Biochemist: A proline sits on a loop of our target, an NlpC/P60 family protein from Erythrobacteraceae, ringed by aromatic side chains from a 71-residue minibinder.

The target is: MNADAAAFAKAAEDFIGTPFVLHGRSREHGVDCVGLVAGALEHIGRRPSAPHSYRLRNASIAGHLALAADNGFETVADHPAAPPCRGDLLLVRPGPAQAHLMIALSARHFVHAHAGLRRVALHSGKIAWPILHHWRLCAPNSGN

The starting binder is: SNEERFEELLDDLDGVYERLMEKYGKKHGDKIREIYKAAKARLEAAKGNPEAMQEAVWDFIDEFNTYFEAQ

Folding the sequences together gives this model.
């Protein structure tokens, strides 16, 4: 676990309670799942590359894949078999109309922007949804 | 602006609809159209109310997910 992954997880945990706003990119006013990831990256001193004019849609994964690829995340080779580590980013499919990002705090605790609860919330327990992608944050200037 | 937010959320609703029709329209198209029509009406009625507009988009997603789970 590198220091950036640990810091990213801590930053994401500190977003718990932030309002859910679809397309939200502001800790103060609200975030969606992309805004949570971008906000946590900003908090740790990264400059996340997110398309401001590109419309990200909950059912589409193209924006989620671009966010990971453009911001220093690398695919964990053994997914779905590999357990989540602190700081890992997961793309899950809670239903056919939805793709969703979660940030691991541990193998059994995750932070995500929860539309139903209207806020960033803690998920405790095993992820019951299909995991479409599993990424790990790399140190700056590493692997790029 | 309120108008920009409405257009943003309408684009989201239309995008989800188009992708669901592409992927599931053969078997589920009538249901997708039914849920979409209701959600679009709710979004239009909510114009000027950002929270209600967002809820209309989320309700479309949740209604289809619930319907699909029951299949």
């Amino acid at each position: 676990m590198n220091a950036d992954a640990a810091a990213f997880a801590k930053a994401a945990e500190d977003f718990i309670g932030t309002p859910f706003v679809l397309h939200g990119r502001s800790r103060e006013h609200g975030v969606d799942c992309v805004g949570l990831v971008a906000g946590a990256l900003e908090h740790i001193g990264r400059r996340p590359s997110a398309p401001h004019s590109y419309r990200l849609r909950n059912a589409s994964i193209a924006g989620h894949l671009a966010l990971a690829a453009d911001n220093g995340f690398e695919t964990v080779a053994d997914h779905p078999a590999a357990p989540p580590c602190r700081g890992d980013l997961l793309l899950v499919r809670p239903g056919p109309a939805q793709a969703h990002l979660m940030i691991a705090l541990s193998a059994r605790h995750f932070v995500h922007a929860h539309a139903g609860l209207r806020r960033v919330a803690l998920h405790s327990g095993k992820i019951a949804w299909p995991i479409l992608h599993h990424w790990r944050l790399c140190a700056p200037n590493s692997g790029n | 602006s309120n108008e920009e937010r409405f257009e943003e959320l309408l684009d989201d609703l239309d995008g989800v609809y188009e992708r669901l029709m592409e992927k599931y329209g053969k078997k589920h198209g009538d249901k997708i159209r039914e849920i979409y029509k209701a959600a679009k009406a709710r979004l239009e009625a909510a114009k000027g109310n950002p929270e209600a507009m967002q809820e209309a988009v989320w309700d479309f997603i949740d209604e289809f997910n619930t319907y699909f789970e029951a299949q």

How do they meet?

Structural biologist: Every structure and binding effect I describe is computed, not measured. That proline is target P96. Binder helices 1 and 2 also cover the target's F20–H23 loop and reach its arginines R55, R57 and R118.

Biochemist: I need a binder at least as good as the start. Does W58→I with E69→L clear that bar?

Structural biologist: Yes, it is predicted to surpass it by far, and becomes the current lead. On helix 2, W58 lies against target Q98 and A115, whereas isoleucine meets F20 and A115. E69 has no steady partner, but leucine reaches target P96. Both plausibly improve nonpolar packing, though I can't divide the credit.

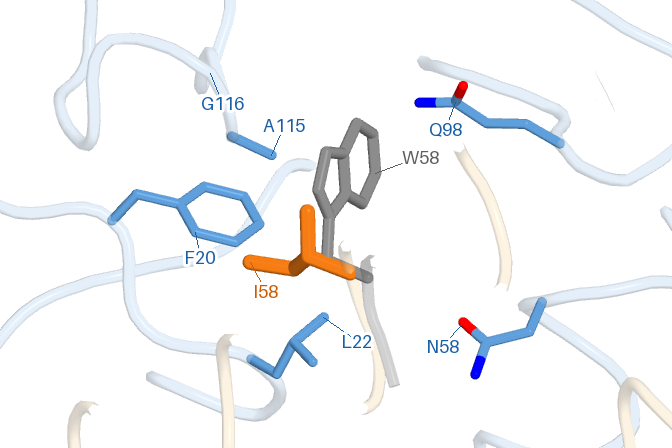
W58→I near target F20, Q98 and A115, with the old side chain gray, the new orange and target residues blue. Here and below, any dashes link polar atoms that lie close in one sampled model; the text follows the consensus of the predictions, so the two can differ.

Biochemist: After E8→N and E18→D, does the binder attach better?

Structural biologist: No, it is predicted to attach less well. On helix 1, position 8 trades packing against target H23 for a backbone hydrogen bond with target R55, while 18 stays unengaged. Binder Q54 also loses its packing along target F20–L22, which may contribute.

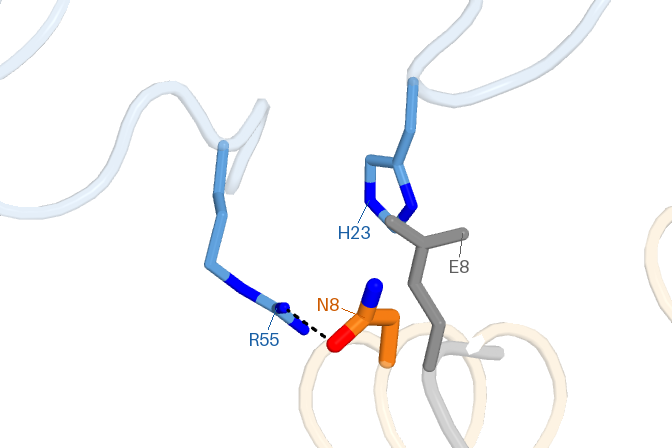
E8→N beside target H23 and R55.

Biochemist: Might the mutant with R19→D, E55→D and F64→I bind more poorly?

Structural biologist: No, it should bind better, and becomes the current lead. R19 rests against target A59 and S60; aspartate keeps A59 and forms a salt bridge with target R57, probably suiting that positive patch. D55 preserves the bridge to target R118, and position 64 shifts from target P96 to A97.

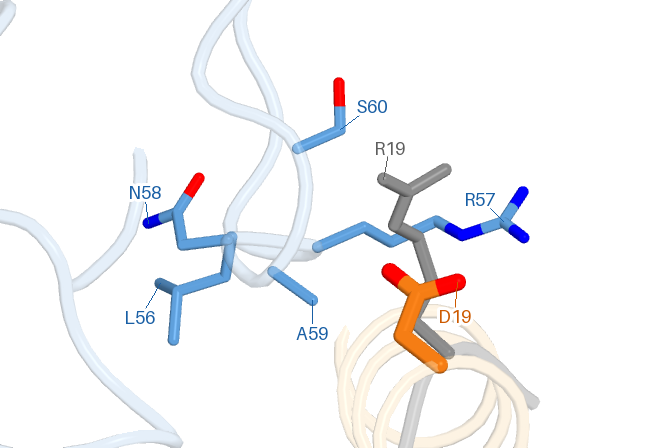
R19→D beside target R57, A59 and S60.

Biochemist: Are R5→T, I58→Y and I64→Y likely to strengthen binding?

Structural biologist: No, they are predicted to weaken it greatly. No reliable pose emerges, so the new contacts are unknown. In the current lead, R5 hydrogen-bonds to the backbone of target L22, and the isoleucines cover target F20, A115 and A97, where tyrosines may be too bulky.

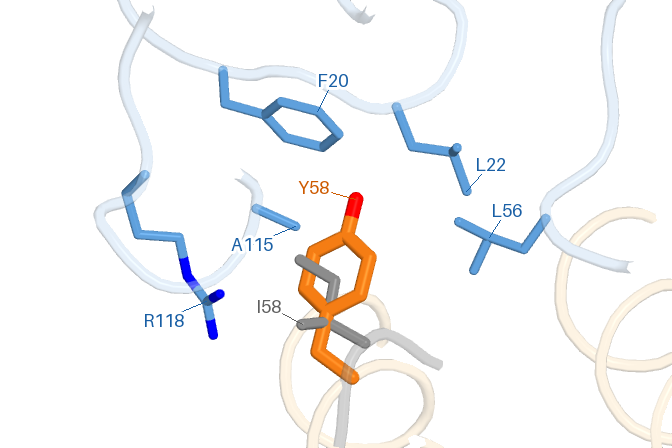
I58→Y with target F20, A115 and R118.

Biochemist: Does D19→E with I58→R at least match the current lead?

Structural biologist: No, its predicted binding falls far short. E19 exchanges the salt bridge to target R57 for packing and hydrogen bonds to the backbone of target N58 and A59. Binder R58 loses target F20 and brings a positive charge near target R118, which probably repels it.

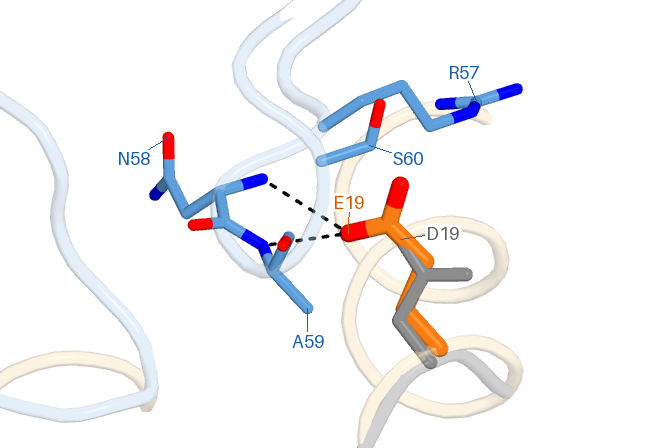
D19→E beside target R57, N58 and A59.

Biochemist: Does the binder hold on better with R5→Y and V16→W?

Structural biologist: No, far less well in the prediction. Y5 still bonds to the backbone of target L22. Position 16 leaves target A97 for L56, R57 and N58, while binder D12 loses target L56. Tryptophan may crowd that loop, but the contacts don't settle the cause.

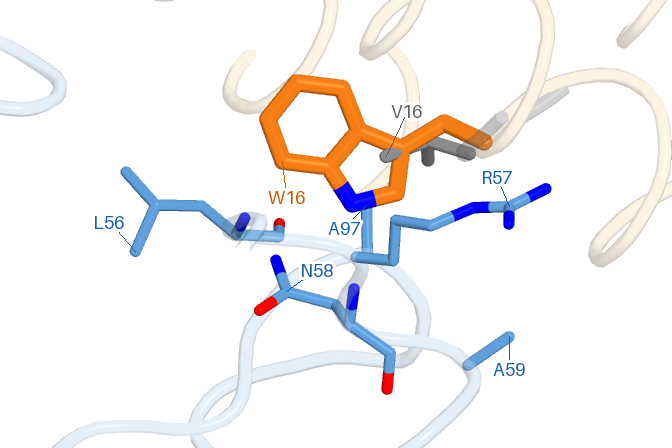
V16→W among target L56, R57, N58 and A97.

Biochemist: Would you expect poorer binding from L9→M and D19→Y?

Structural biologist: Yes, much poorer binding is expected. Methionine sits against target L22 as leucine does, but Y19 gives up the bridge to target R57 and only grazes P96. Hydrogen bonds from binder R5 to target L22 and binder N65 to target Q98 also vanish, suggesting a wider disturbance.

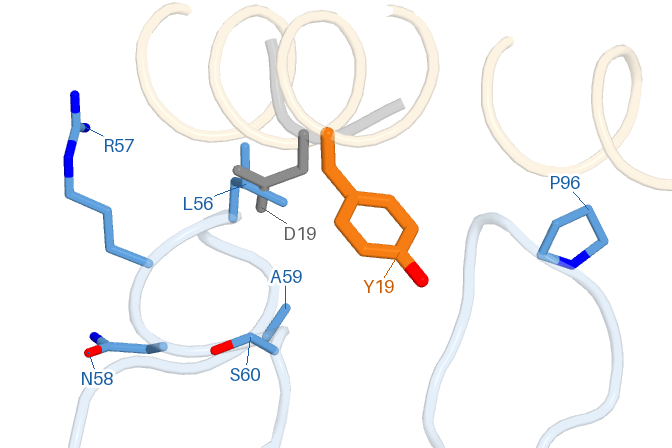
D19→Y with target R57, A59 and P96.

Biochemist: Is D19→M with I58→A likely to tighten binding?

Structural biologist: No, predicted binding weakens. Neutral methionine cannot form the salt bridge with target R57, and alanine loses target F20 and scarcely reaches A115. Binder E51 gains a bridge to target R118, apparently too little compensation.

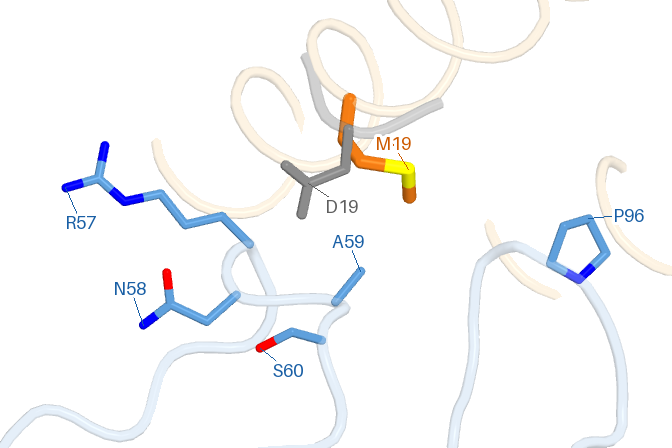
D19→M near target R57, A59 and P96.

Biochemist: Does the mutant with D55→L, I58→S and F68→V measure up to the current lead?

Structural biologist: No, it is predicted to fall well short. Binder L55 forfeits the bridge to target R118, and S58 loses target F20 and A115, although V68 still meets target P96. Removing both a charge pair and nonpolar packing probably loosens helix 2.

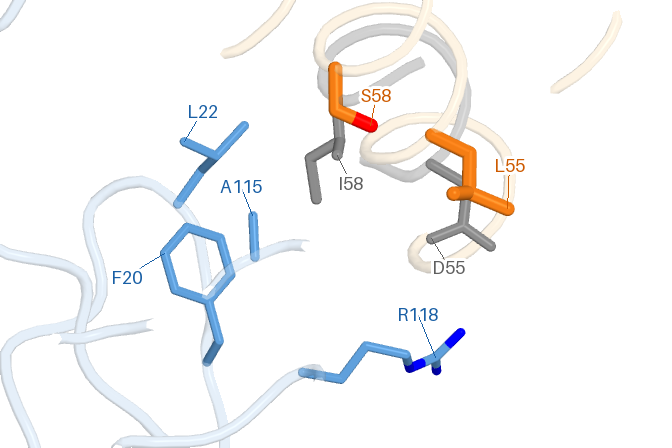
I58→S and D55→L with target F20, A115 and R118.

Biochemist: Do R5→M and D59→E improve attachment?

Structural biologist: No, modelled attachment is far worse. Methionine's side chain cannot donate arginine's hydrogen bond to target L22, and binder Q54 loses its bond to the backbone of target F20. Position 59 gives up only a faint contact with target R118, so I suspect the lost bonds.

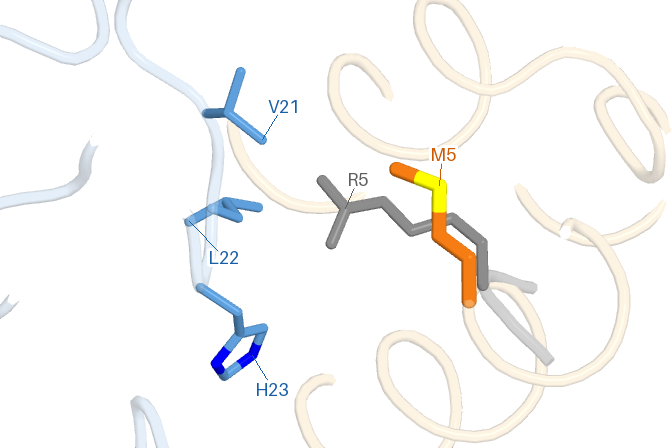
R5→M beside target V21, L22 and H23.

Biochemist: Might Y24→G with Q54→I bind less well?

Structural biologist: Yes, far less well by prediction, with no trustworthy pose. Glycine removes the ring that meets target P96 and may destabilize helix 1. Isoleucine lacks the amide through which Q54 bonds to the backbone of target F20 and L22.

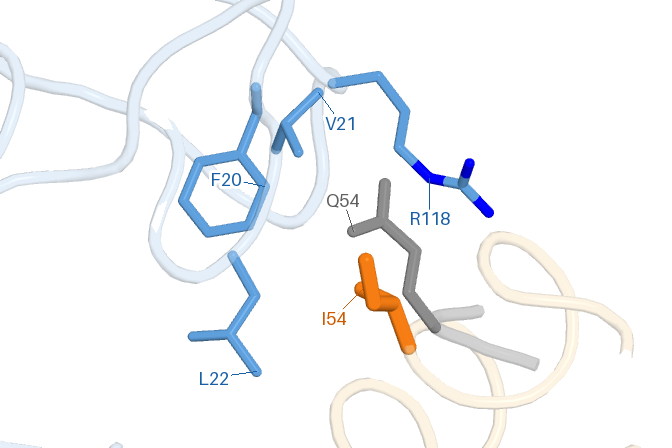
Q54→I with target F20, V21 and L22.

Biochemist: Should R5→H and N65→W strengthen binding?

Structural biologist: No, a large loss is predicted. H5 drops the bond to target L22. W65 lies along target P94–P96 but sacrifices asparagine's hydrogen bonds to target Q98 and the A97 backbone. Bulk seems a poor substitute for those polar links.

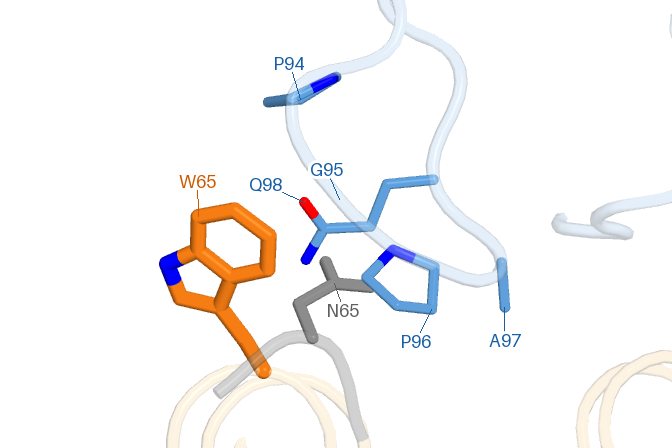
N65→W along target P94 through Q98.

Biochemist: Is the mutant with D19→Y, Q54→L and D59→E at least as good as the current lead?

Structural biologist: No, it is predicted to be far worse, and its placement is uncertain. It removes the charge that pairs with target R57 and the amide that bonds to target F20 and L22. Either could matter more than D59's glancing contact with target R118.

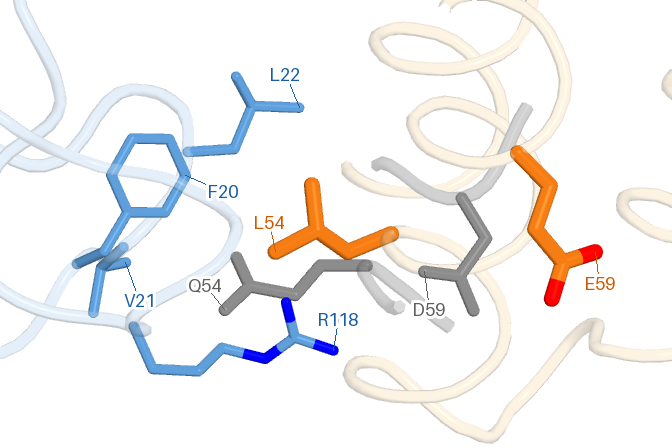
Q54→L and D59→E with target F20, L22 and R118.

Biochemist: After E18→W and V57→A, does it attach more firmly?

Structural biologist: No, less firmly in the model. E18 only brushes target R57, and tryptophan finds no lasting partner. Binder V57 presses against target L22, which alanine hardly reaches, and binder I58 loses target F20. Thinner nonpolar packing may explain it.

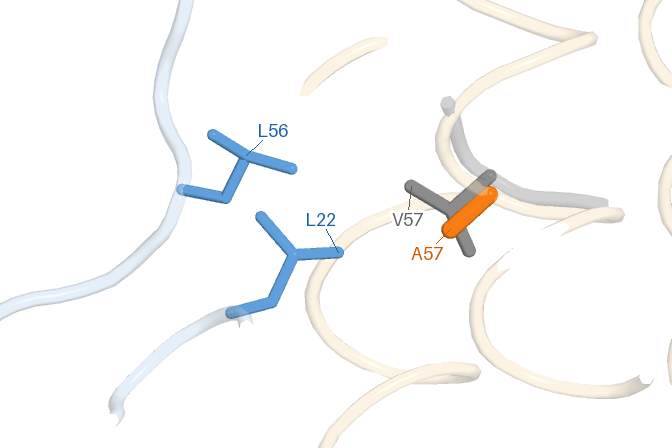
V57→A near target L22 and L56.

Biochemist: Might Q54→N with N65→D bind more poorly?

Structural biologist: Yes, poorer binding is expected. The shorter N54 keeps the backbone bond to target L22, but loses its packing there and the bond to target F20. D65 retains the bonds to target A97 and Q98, so reach at 54 may be the problem, though neither change is tested alone.

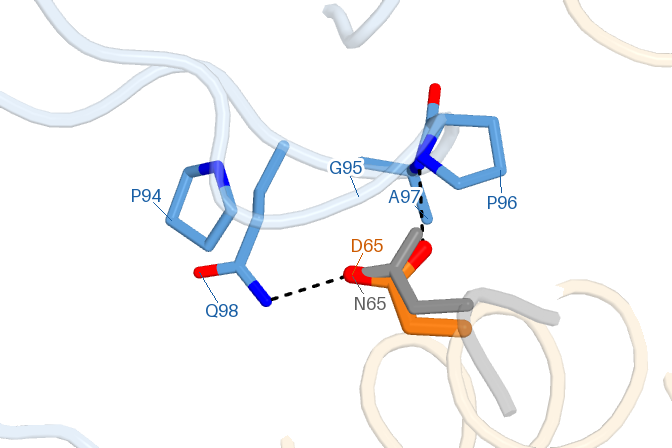
N65→D beside target G95, A97 and Q98.

Biochemist: Are D11→E and Q54→I likely to help?

Structural biologist: No, predicted binding drops sharply, with no dependable pose to inspect. Glutamate keeps the charge that D11 offers target R55, whereas isoleucine cannot make glutamine's hydrogen bonds. That makes position 54 the likelier cause.

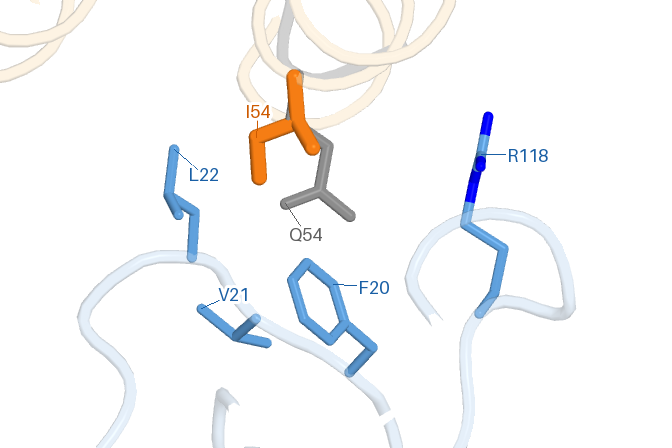
Q54→I near target F20, L22 and R118.

Biochemist: Does D11→E with I64→Y clear the current lead's bar?

Structural biologist: No, it falls short in the prediction. E11 keeps the bridge to target R55 and adds packing. Y64 only skims target A97 and Q98, where isoleucine sits against A97, and binder V16 and I61 lose that alanine too. The ring may fit this loop poorly.

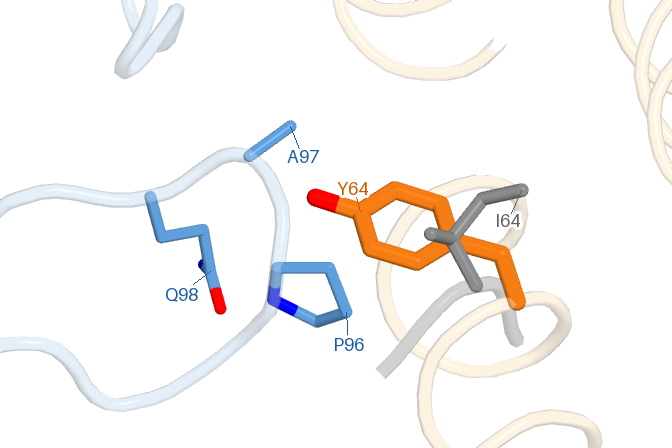
I64→Y beside target P96, A97 and Q98.

Biochemist: With D55→S and F68→L, does the binder attach better?

Structural biologist: Yes, it is predicted to attach better, and becomes the current lead. Serine replaces the salt bridge to target R118 with a hydrogen bond, while binder E51 takes up the charge pairing. L68 keeps contact with target P96, and binder N65 gains packing against P96 and A97. These gains seem to outweigh the packing lost by binder V16, D19 and L20.

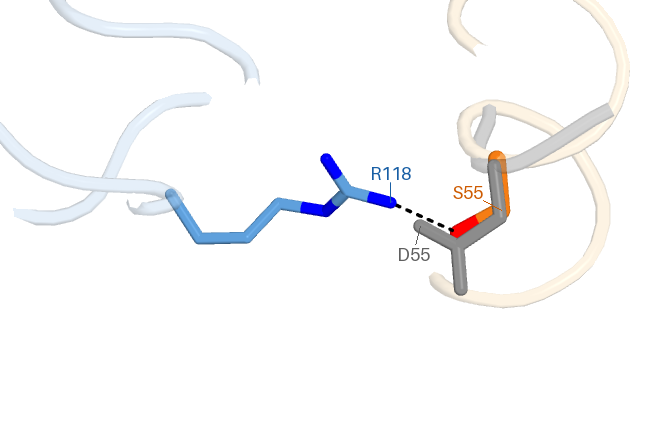
D55→S beside target R118.

Biochemist: Would D19→H and I58→T be expected to bind less well?

Structural biologist: Yes, predicted binding is weaker. D19 now only grazes target A59 and S60, and histidine settles against A59. T58 meets target L22 and hydrogen-bonds to R118, but gives up isoleucine's packing against target F20 and A115, which may be worth more.

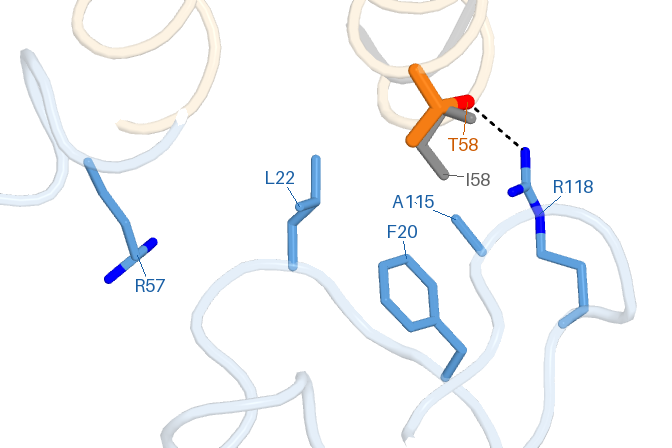
I58→T among target F20, L22, A115 and R118.

Biochemist: Which design comes out best overall?

Structural biologist: The one carrying R19→D, E55→S, W58→I, F64→I, F68→L and E69→L. It is predicted to bind far better than the start, with a confidently modelled interface.

Its sequence is: SNEERFEELLDDLDGVYEDLMEKYGKKHGDKIREIYKAAKARLEAAKGNPEAMQSAVIDFIDEINTYLLAQ

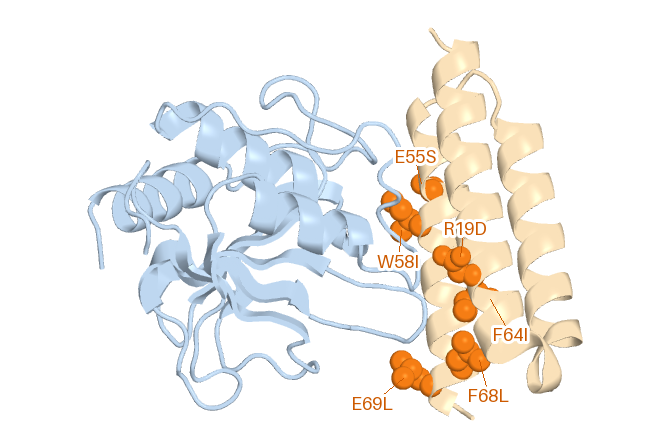
The final complex, with the target pale blue, the binder pale orange and side chains that differ from the start as orange spheres.

Biochemist: So what does this target want from a binder?

Structural biologist: The changes come in groups, so individual preferences are inferences. The predictions favor hydrogen bonds to the target's loop backbones: binder R5 to L22, Q54 to F20 and L22, and N65 to A97. Around these they favor medium-sized aliphatic side chains, with binder V57 on target L22, I58 on F20 and A115, I64 on A97, and L68 and L69 on P96.

Near the target's arginines, they favor acidic or small polar binder residues: D11 for R55, E51 and S55 for R118, and D19 by the R57 loop, although that salt bridge doesn't persist in the final design. They disfavor replacing binder R5 or Q54, putting large aromatics at 16, 64 or 65, and making 58 aromatic, tiny, polar or positive.